Designing a minibinder for a LysR substrate-binding domain

This site poses a problem of mixed chemistry. It offers exposed strand backbone that can accept a partner strand, aromatic and aliphatic patches that can be shielded from water, and charges of both signs close by. A binder has to accommodate all three in one fold.

The target is a LysR substrate-binding domain-containing protein from Micromonosporaceae, possibly just one domain of it: MVAYDPPGRHFVAREIAAYPQMLVIGVDHLLAARKRLRLADLAGLDLVVPPPNRPHRRSLERALLDAGVPWQPVAESDGWDLLVHFASLGIGATVVNGCVELPPGLTGVPIGDLPRVRYWAAWRKQRQPRALAFLAECAGHGGE

The starting design is a 64-residue minibinder: SFFMTKKEMRKLMRKLIKKNPKLAELAESGEVELGVSFDGEIPVFYDLKGDEIVEIDYDIEFEN

Predicted structure:
């Protein structure tokens, strides 16, 4: 609980990974041969999406609207596992974080004009982690 | 703004942990908090030791 802000308490945050958002489609889909997509490439697709109250749904809708890209929701499902499952059944395409593992028969193609999903580690400045050199190596060598 | 469930964050952590076992140790010990953001947004941090999502809403120094 953050009910107060004690004096002298600072956090340091460092990015530890970043993944593009990906269009998830069948390996035989015409777009599957692409190395990279733009939002315009999604025009007219049937999408499996989260419910409207989820921030991921709102972010995707806003991006498509701002880009003038028509799309249709074909099904709603909450959670990446179910979104990917419906895509594996051929119900529609979906958009997920690039870190999501995909079953055989599906592939993910990065969407270059969507923001990346970035992952962070944060620690109190006065309590440096024992493995700080490890965290510095991740940032300095491309985070492998 | 919150955009990832705790279940989704845990799945990500397992993937990152496979590559970085020291990160897992640091997170389990409470030495680091793990967070997520879109590009250009302030990260949301999670208390992986407890049942609650923790927002760090005071002094954060971002490293390059």
């Amino acid at each position: 609980m953050v009910a107060y802000d004690p004096p002298g308490r600072h956090f340091v945050a460092r990015e530890i990974a970043a993944y593009p958002q990906m269009l998830v489609i069948g390996v035989d889909h015409l777009l599957a041969a692409r190395k990279r997509l733009r939002l315009a490439d999604l025009a007219g697709l049937d999408l499996v999406v989260p419910p409207p109250n989820r921030p991921h749904r709102r972010s995707l809708e806003r991006a498509l609207l701002d880009a003038g890209v028509p799309w249709q929701p074909v099904a709603e499902s909450d959670g990446w596992d179910l979104l990917v499952h419906f895509a594996s059944l051929g119900i529609g395409a979906t958009v997920v974080n690039g870190c999501v593992e995909l079953p055989p028969g599906l592939t993910g193609v990065p969407i270059g004009d969507l923001p990346r999903v970035r992952y962070w580690a944060a620690w109190r400045k006065q309590r440096q982690p024992r493995a700080l050199a490890f965290l510095a190596e991740c940032a300095g060598h491309g985070g492998e | 703004s919150f955009f990832m469930t705790k279940k989704e964050m845990r799945k990500l952590m397992r993937k990152l942990i496979k590559k970085n076992p020291k990160l897992a140790e640091l997170a389990e010990s409470g030495e680091v908090e793990l967070g997520v953001s879109f590009d250009g947004e302030i990260p949301v941090f999670y208390d992986l030791k407890g049942d609650e999502i923790v927002e760090i809403d005071y002094d954060i120094e971002f490293e390059n």

All structures and binding outcomes here come from computation, and none has been measured. Each candidate carries replacements in the binder and is compared with the template, the best design up to that point.

1. What are F to D at position 45 and E to Y at position 61 likely to do to binding? Likely diminish it greatly, so the template stays. In the template, binder F45 lies against target W120 and A122, while binder E61 forms a salt bridge with target K125. The candidate has no reliably predicted placement, so its contacts cannot be read. Either a charge on a nonpolar patch or the removed salt bridge could be responsible.

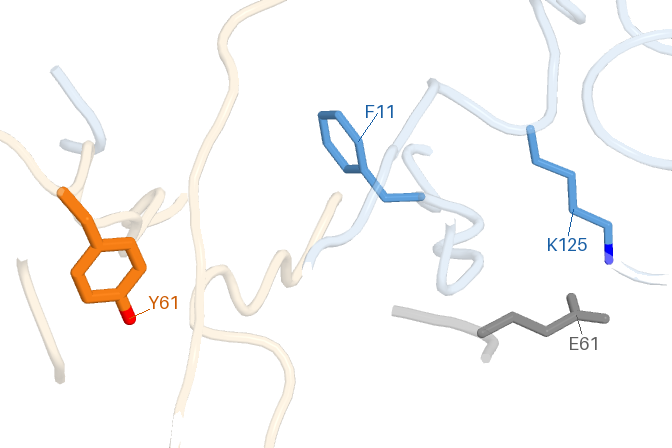
E to Y at position 61, with the candidate laid onto the earlier pose near target F11 and K125; in all close-ups the old side chain is gray, the new one orange and target residues blue. These views use one predicted model apiece and draw its polar contacts as dashes; the description keeps to bonds found in a majority of the models.

2. Does E to Y at position 61 alone represent an improvement? No; predicted binding is neither better nor worse, and the template stands. The tyrosine gives up the salt bridge to target K125, rests against target H10 and keeps the backbone hydrogen bonds to target F11 and A13. That salt bridge appears dispensable, which points to binder D45 as the likelier trouble in candidate 1.

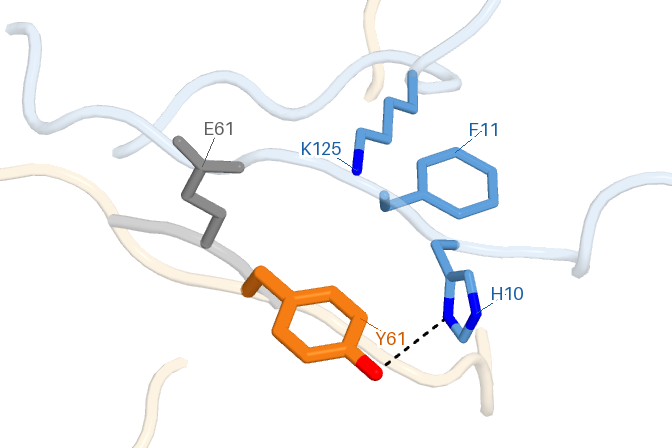
E to Y at position 61, with target H10, F11 and K125.

3. What happens to binding if we go with L to Y at position 12? It is predicted to improve, and this becomes the template. The leucine, in the binder's first helix, touches target Y119. The tyrosine reaches target W80, C99 and V100 and hydrogen-bonds to target D81, while binder L16 takes up contact with Y119. A ring with a polar tip seems well suited to a nonpolar patch bordered by an acid.

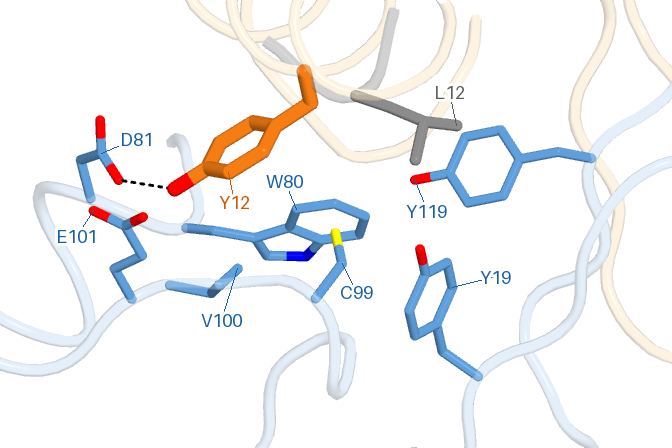
L to Y at position 12, with target residues including W80, D81, C99, V100 and Y119.

4. What are M to Y at position 13 and L to V at position 26 likely to do to binding? Likely diminish it, so neither is kept. Binder M13 and L26, on neighbouring helices, touch target Y119 and P129 respectively, and neither new side chain holds a steady contact. Binder Y12 also trades target W80 and V100 for Y119. Disturbed helix packing is a plausible cause, though the replacements cannot be judged separately.

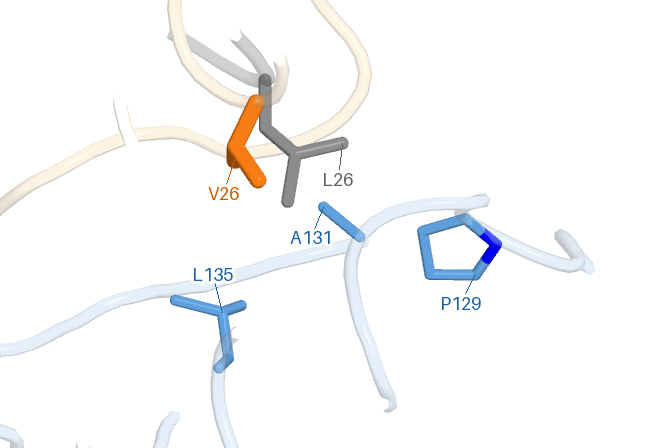
L to V at position 26, with target P129, A131 and L135.

5. Does combining K to E at position 15, K to Y at position 22 and F to A at position 45 improve binding? No; the prediction is about level, and the template stays. The binder shifts. Its position 15 exchanges a salt bridge with target E101 for packing on target W80, C99 and V100, uncomfortably near the like charge of target D81. Position 22 still meets target F134. Binder A45 loses target W120 and only grazes A122, suggesting that added charge matters more in candidate 1 than the missing ring, although compensation here is possible.

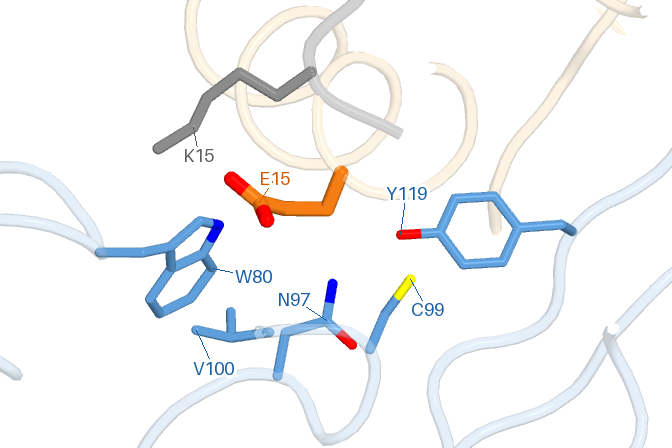
K to E at position 15, with the old binder laid onto the new pose near target W80, C99 and V100.

6. What happens if we go with E to I at position 33? Predicted binding is roughly unchanged, and the template is retained. This residue in the binder's first strand keeps its backbone hydrogen bond to target A122 and adds side-chain packing there. Isoleucine generally suits strands, but the extra contact brings no clear benefit.

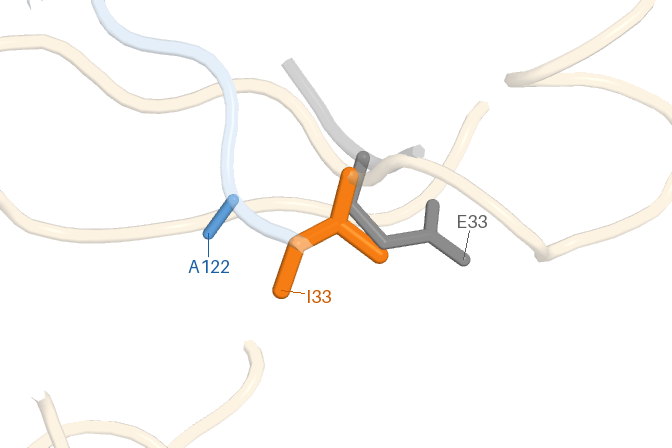
E to I at position 33, with target A122.

7. What is E to D at position 63 likely to do to binding? Likely nothing, so the template stays. Near the binder's C-terminus, the shorter acid loses touch with target W123 but preserves the packing on target V12, the backbone bond to A13 and the salt bridge with R14. Either acid apparently serves.

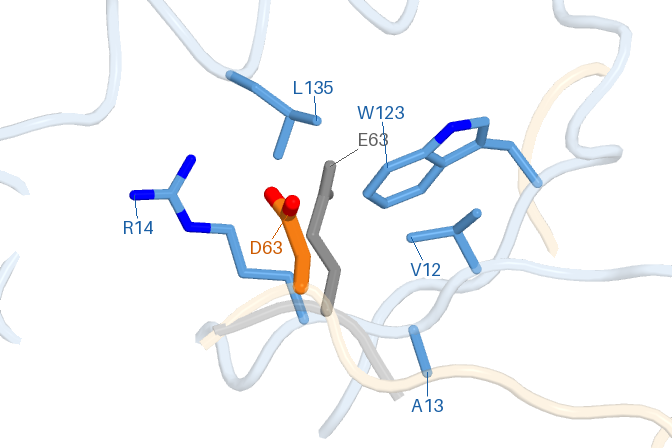
E to D at position 63, with target V12, A13, R14 and W123.

8. Is Y to W at position 12 an improvement? No, it is a predicted regression and is dropped. Tryptophan keeps only target C99, losing the tyrosine's packing on target W80 and V100 and its hydrogen bond to D81. Binder F3 also leaves target W80 and V117. Since tyrosine outperforms both leucine and tryptophan, shape and hydroxyl placement probably matter more than bulk.

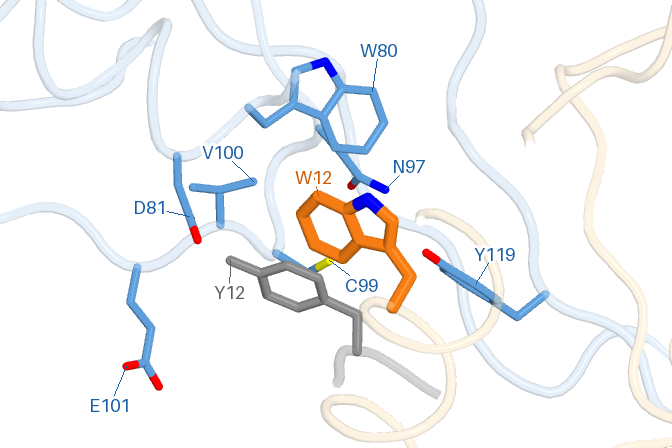
Y to W at position 12, with target residues including W80, D81, C99 and V100.

9. What happens with K to A at position 15, K to V at position 22 and E to I at position 33? Binding is predicted to improve, and all three enter the template. Binder A15 touches target C99 in place of the salt bridge to E101, binder V22 stays on target F134, and binder I33 reaches target F11 while keeping its backbone bond to A122. Exchanging charges for compact nonpolar groups may make these surfaces easier to bury. The isoleucine alone is neutral in candidate 6, so the gain seems to need one or both helix replacements.

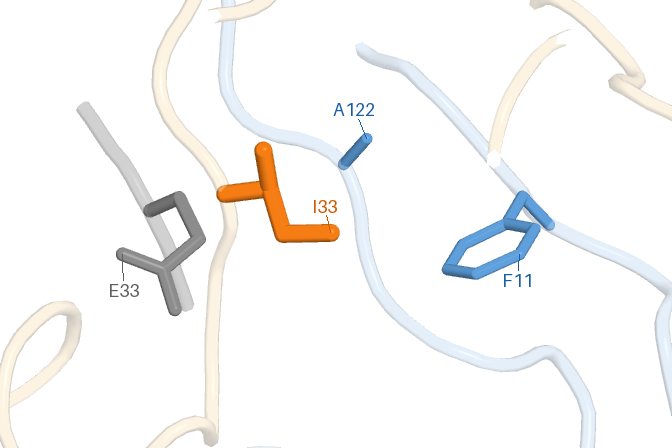
E to I at position 33, with target F11 and A122.

10. What are S to A at position 29 and I to V at position 60 likely to do to binding? Likely enhance it, and both are carried forward. Position 29 has no lasting target contact either way, though alanine may steady the binder's second helix. In the fourth strand, position 60 moves from target F11 and A13 to W120. Binder Y58 gains contact with target F11, and binder L23 with target C138. The interface may settle better, but neither replacement can claim sole credit.

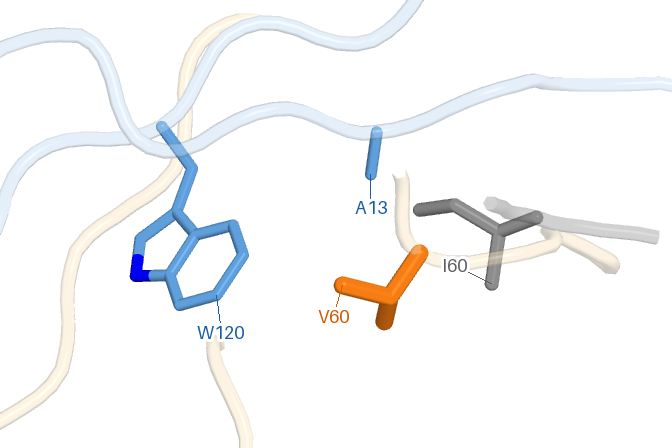
I to V at position 60, with the old binder laid onto the new pose near target A13 and W120.

11. Does Y to M at position 58 represent an improvement? No; computed binding is about the same, and the template stands. The tyrosine lies against target F11 and A13, whereas methionine merely brushes F11. Binder F62 gains target W120 while several helix contacts lapse. The contacts do not explain the even result, but the ring appears replaceable.

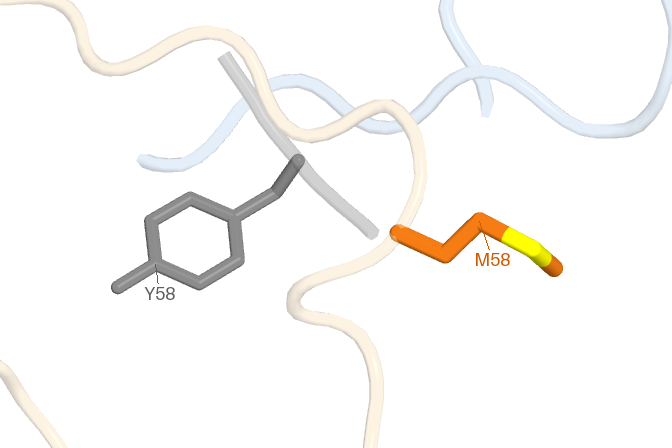
Y to M at position 58, with the old binder laid onto the new pose and no target residue near enough to draw.

12. What happens if we go with Y to N at position 58 and E to V at position 61? Predicted binding weakens, so both are discarded. Binder N58 leaves target F11 and A13 and scarcely reaches R9. Position 61 moves its packing from target V12 to R9 and still bonds to the target's backbone. Given methionine's tolerance, position 58 may prefer something less polar than asparagine, but the valine could also contribute.

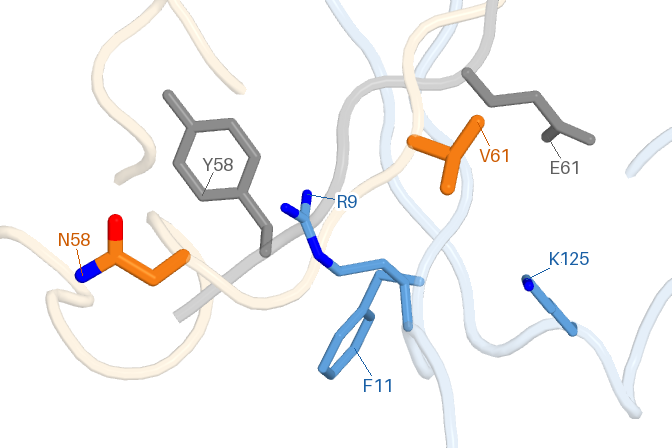
E to V at position 61 and Y to N at position 58, with the old binder laid onto the new pose near target R9, F11 and K125.

13. What are K to M at position 19 and E to R at position 61 likely to do to binding? Likely diminish it sharply, leaving the template in place. Binder M19 keeps target C99 but loses target Y19. Binder R61 retains target V12 and A13 and adds W123, while binder E63 loses its salt bridge with target R14. Reversing a charge near that arginine may be costly, though the methionine is not ruled out.

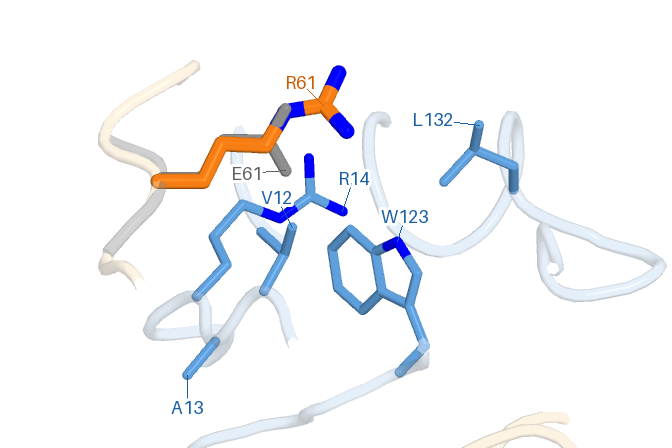
E to R at position 61, with target V12, A13, R14 and W123.

14. Do F to E at position 2, A to G at position 15 and L to Q at position 16 amount to an improvement? No, a predicted regression, and none is kept. The binder shifts, and its position 2 swaps packing on target P55 for a backbone hydrogen bond with target R54. Binder G15 loses target C99, and binder Q16 leaves target Y119, only skimming target I16 and Y19. Lost nonpolar contact probably hurts, and glycine may also loosen the helix.

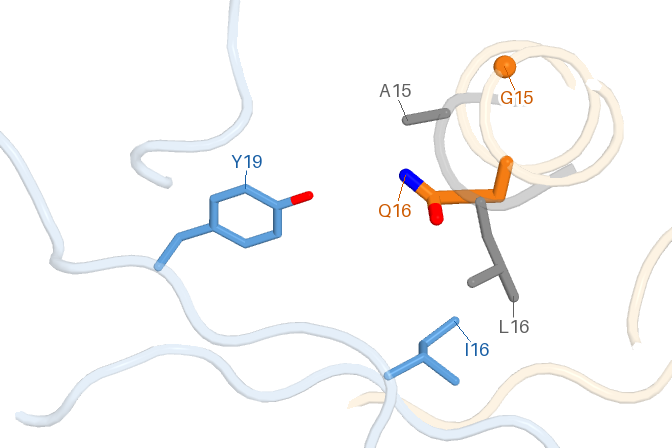
A to G at position 15 and L to Q at position 16, with the old binder laid onto the new pose near target I16 and Y19.

15. What happens with I to V at position 33? Binding is expected to weaken, so isoleucine stays. Valine keeps the backbone bond to target A122 but loses target F11, and binder E31 loses its salt bridge with target R130. The longer reach may matter in this template, although glutamate matches isoleucine in the earlier setting of candidate 6.

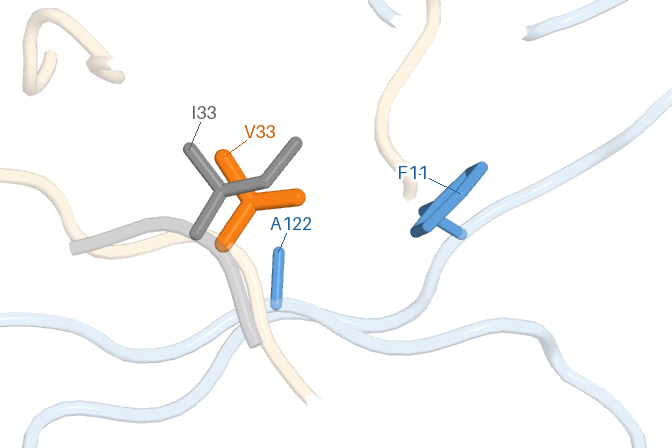
I to V at position 33, with target F11 and A122.

16. What are K to V at position 18 and P to E at position 43 likely to do to binding? Likely diminish it greatly, and the template stays. The binder shifts and neither new residue holds onto the target. Binder K18 makes only glancing contact with target E101, whereas binder P43 rests on target W120. Putting an acid there, while removing a proline that may shape the loop, is the likelier cause, though it is not tested alone.

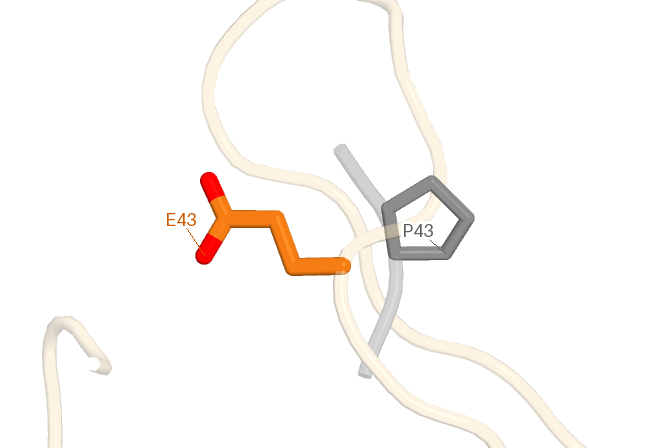
P to E at position 43, with the old binder laid onto the new pose and no target residue near enough to draw.

17. Does S to Y at position 37 represent an improvement? No, it is a large predicted regression and is dropped. Like serine, tyrosine in the binder's first strand hydrogen-bonds to the backbone of target R118 and to target W120, and it adds packing on both. Binder L23 loses target C138. These contacts do not explain so steep a fall; perhaps the ring strains the paired strands.

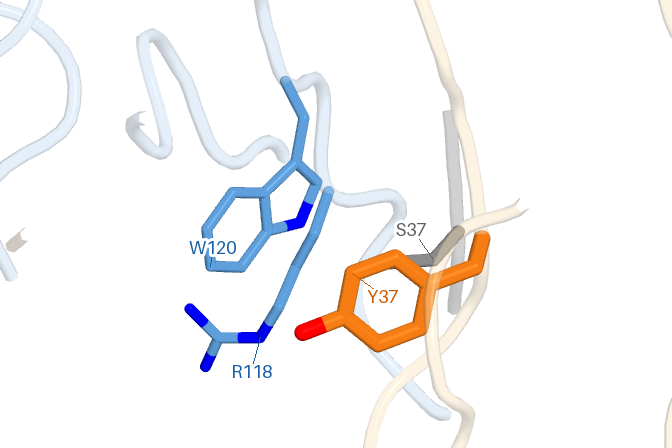
S to Y at position 37, with target R118 and W120.

18. What happens if we go with K to E at position 7, I to L at position 56 and Y to N at position 58? Predicted binding gets weaker, and the template stands. Binder K7 pairs with target D78 but sits near positive R54, and glutamate simply reverses the attraction and repulsion. Binder L56 keeps target F11, while binder N58 loses both F11 and A13. Asparagine at 58 also appears in candidate 12, strengthening suspicion without isolating it.

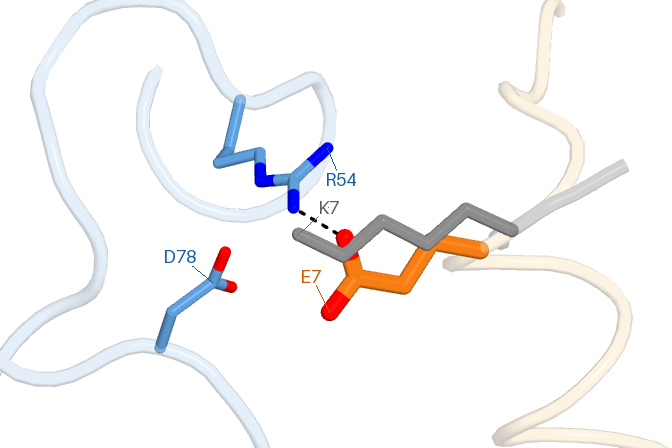
K to E at position 7, with target R54 and D78.

The best design is candidate 10, with a confidently modelled interface and far better predicted binding than the start. It carries Y12, A15, V22, A29, I33 and V60: SFFMTKKEMRKYMRALIKKNPVLAELAEAGEVILGVSFDGEIPVFYDLKGDEIVEIDYDVEFEN

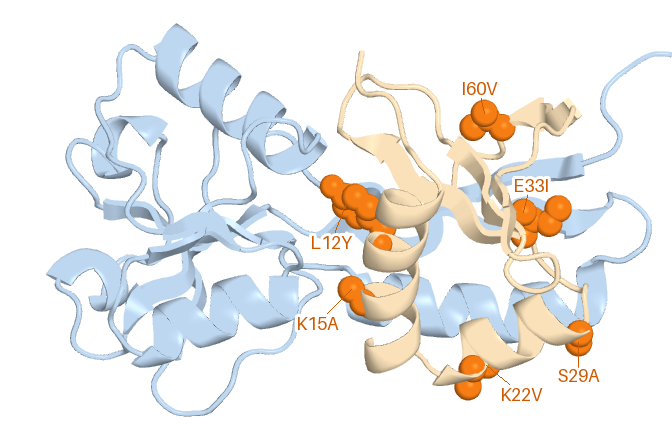
The whole final complex, with the target pale blue, the binder pale orange and side chains that differ from the start as orange spheres.

The predictions favor a binder that pairs backbone with two stretches of the target: binder positions 33 to 39 along target R116 to A122, and binder positions 57 to 61 along target F11 to A13. Within this framework they prefer serine to a bulky ring at binder position 37, and isoleucine to valine at 33. Target W120 is covered by nonpolar binder P43, F45 and V60, and target F11 by binder I33, I56 and Y58, where methionine also serves.

On the helices, they favor tyrosine at binder position 12, which in the final model lies against target W80 and V117. Nonpolar binder M13 and L16 cover target Y119, small A15 meets target C99, and V22 and L26 meet target F134. Acids at binder positions 31 and 63 pair with target R130 and R14.

The clearest things to avoid are tryptophan at binder position 12 and tyrosine at 37. On the weaker evidence of combined replacements, the predictions also disfavor acids at 43 or 45, asparagine at 58, arginine at 61, and glycine or glutamine in place of the first helix's nonpolar contacts.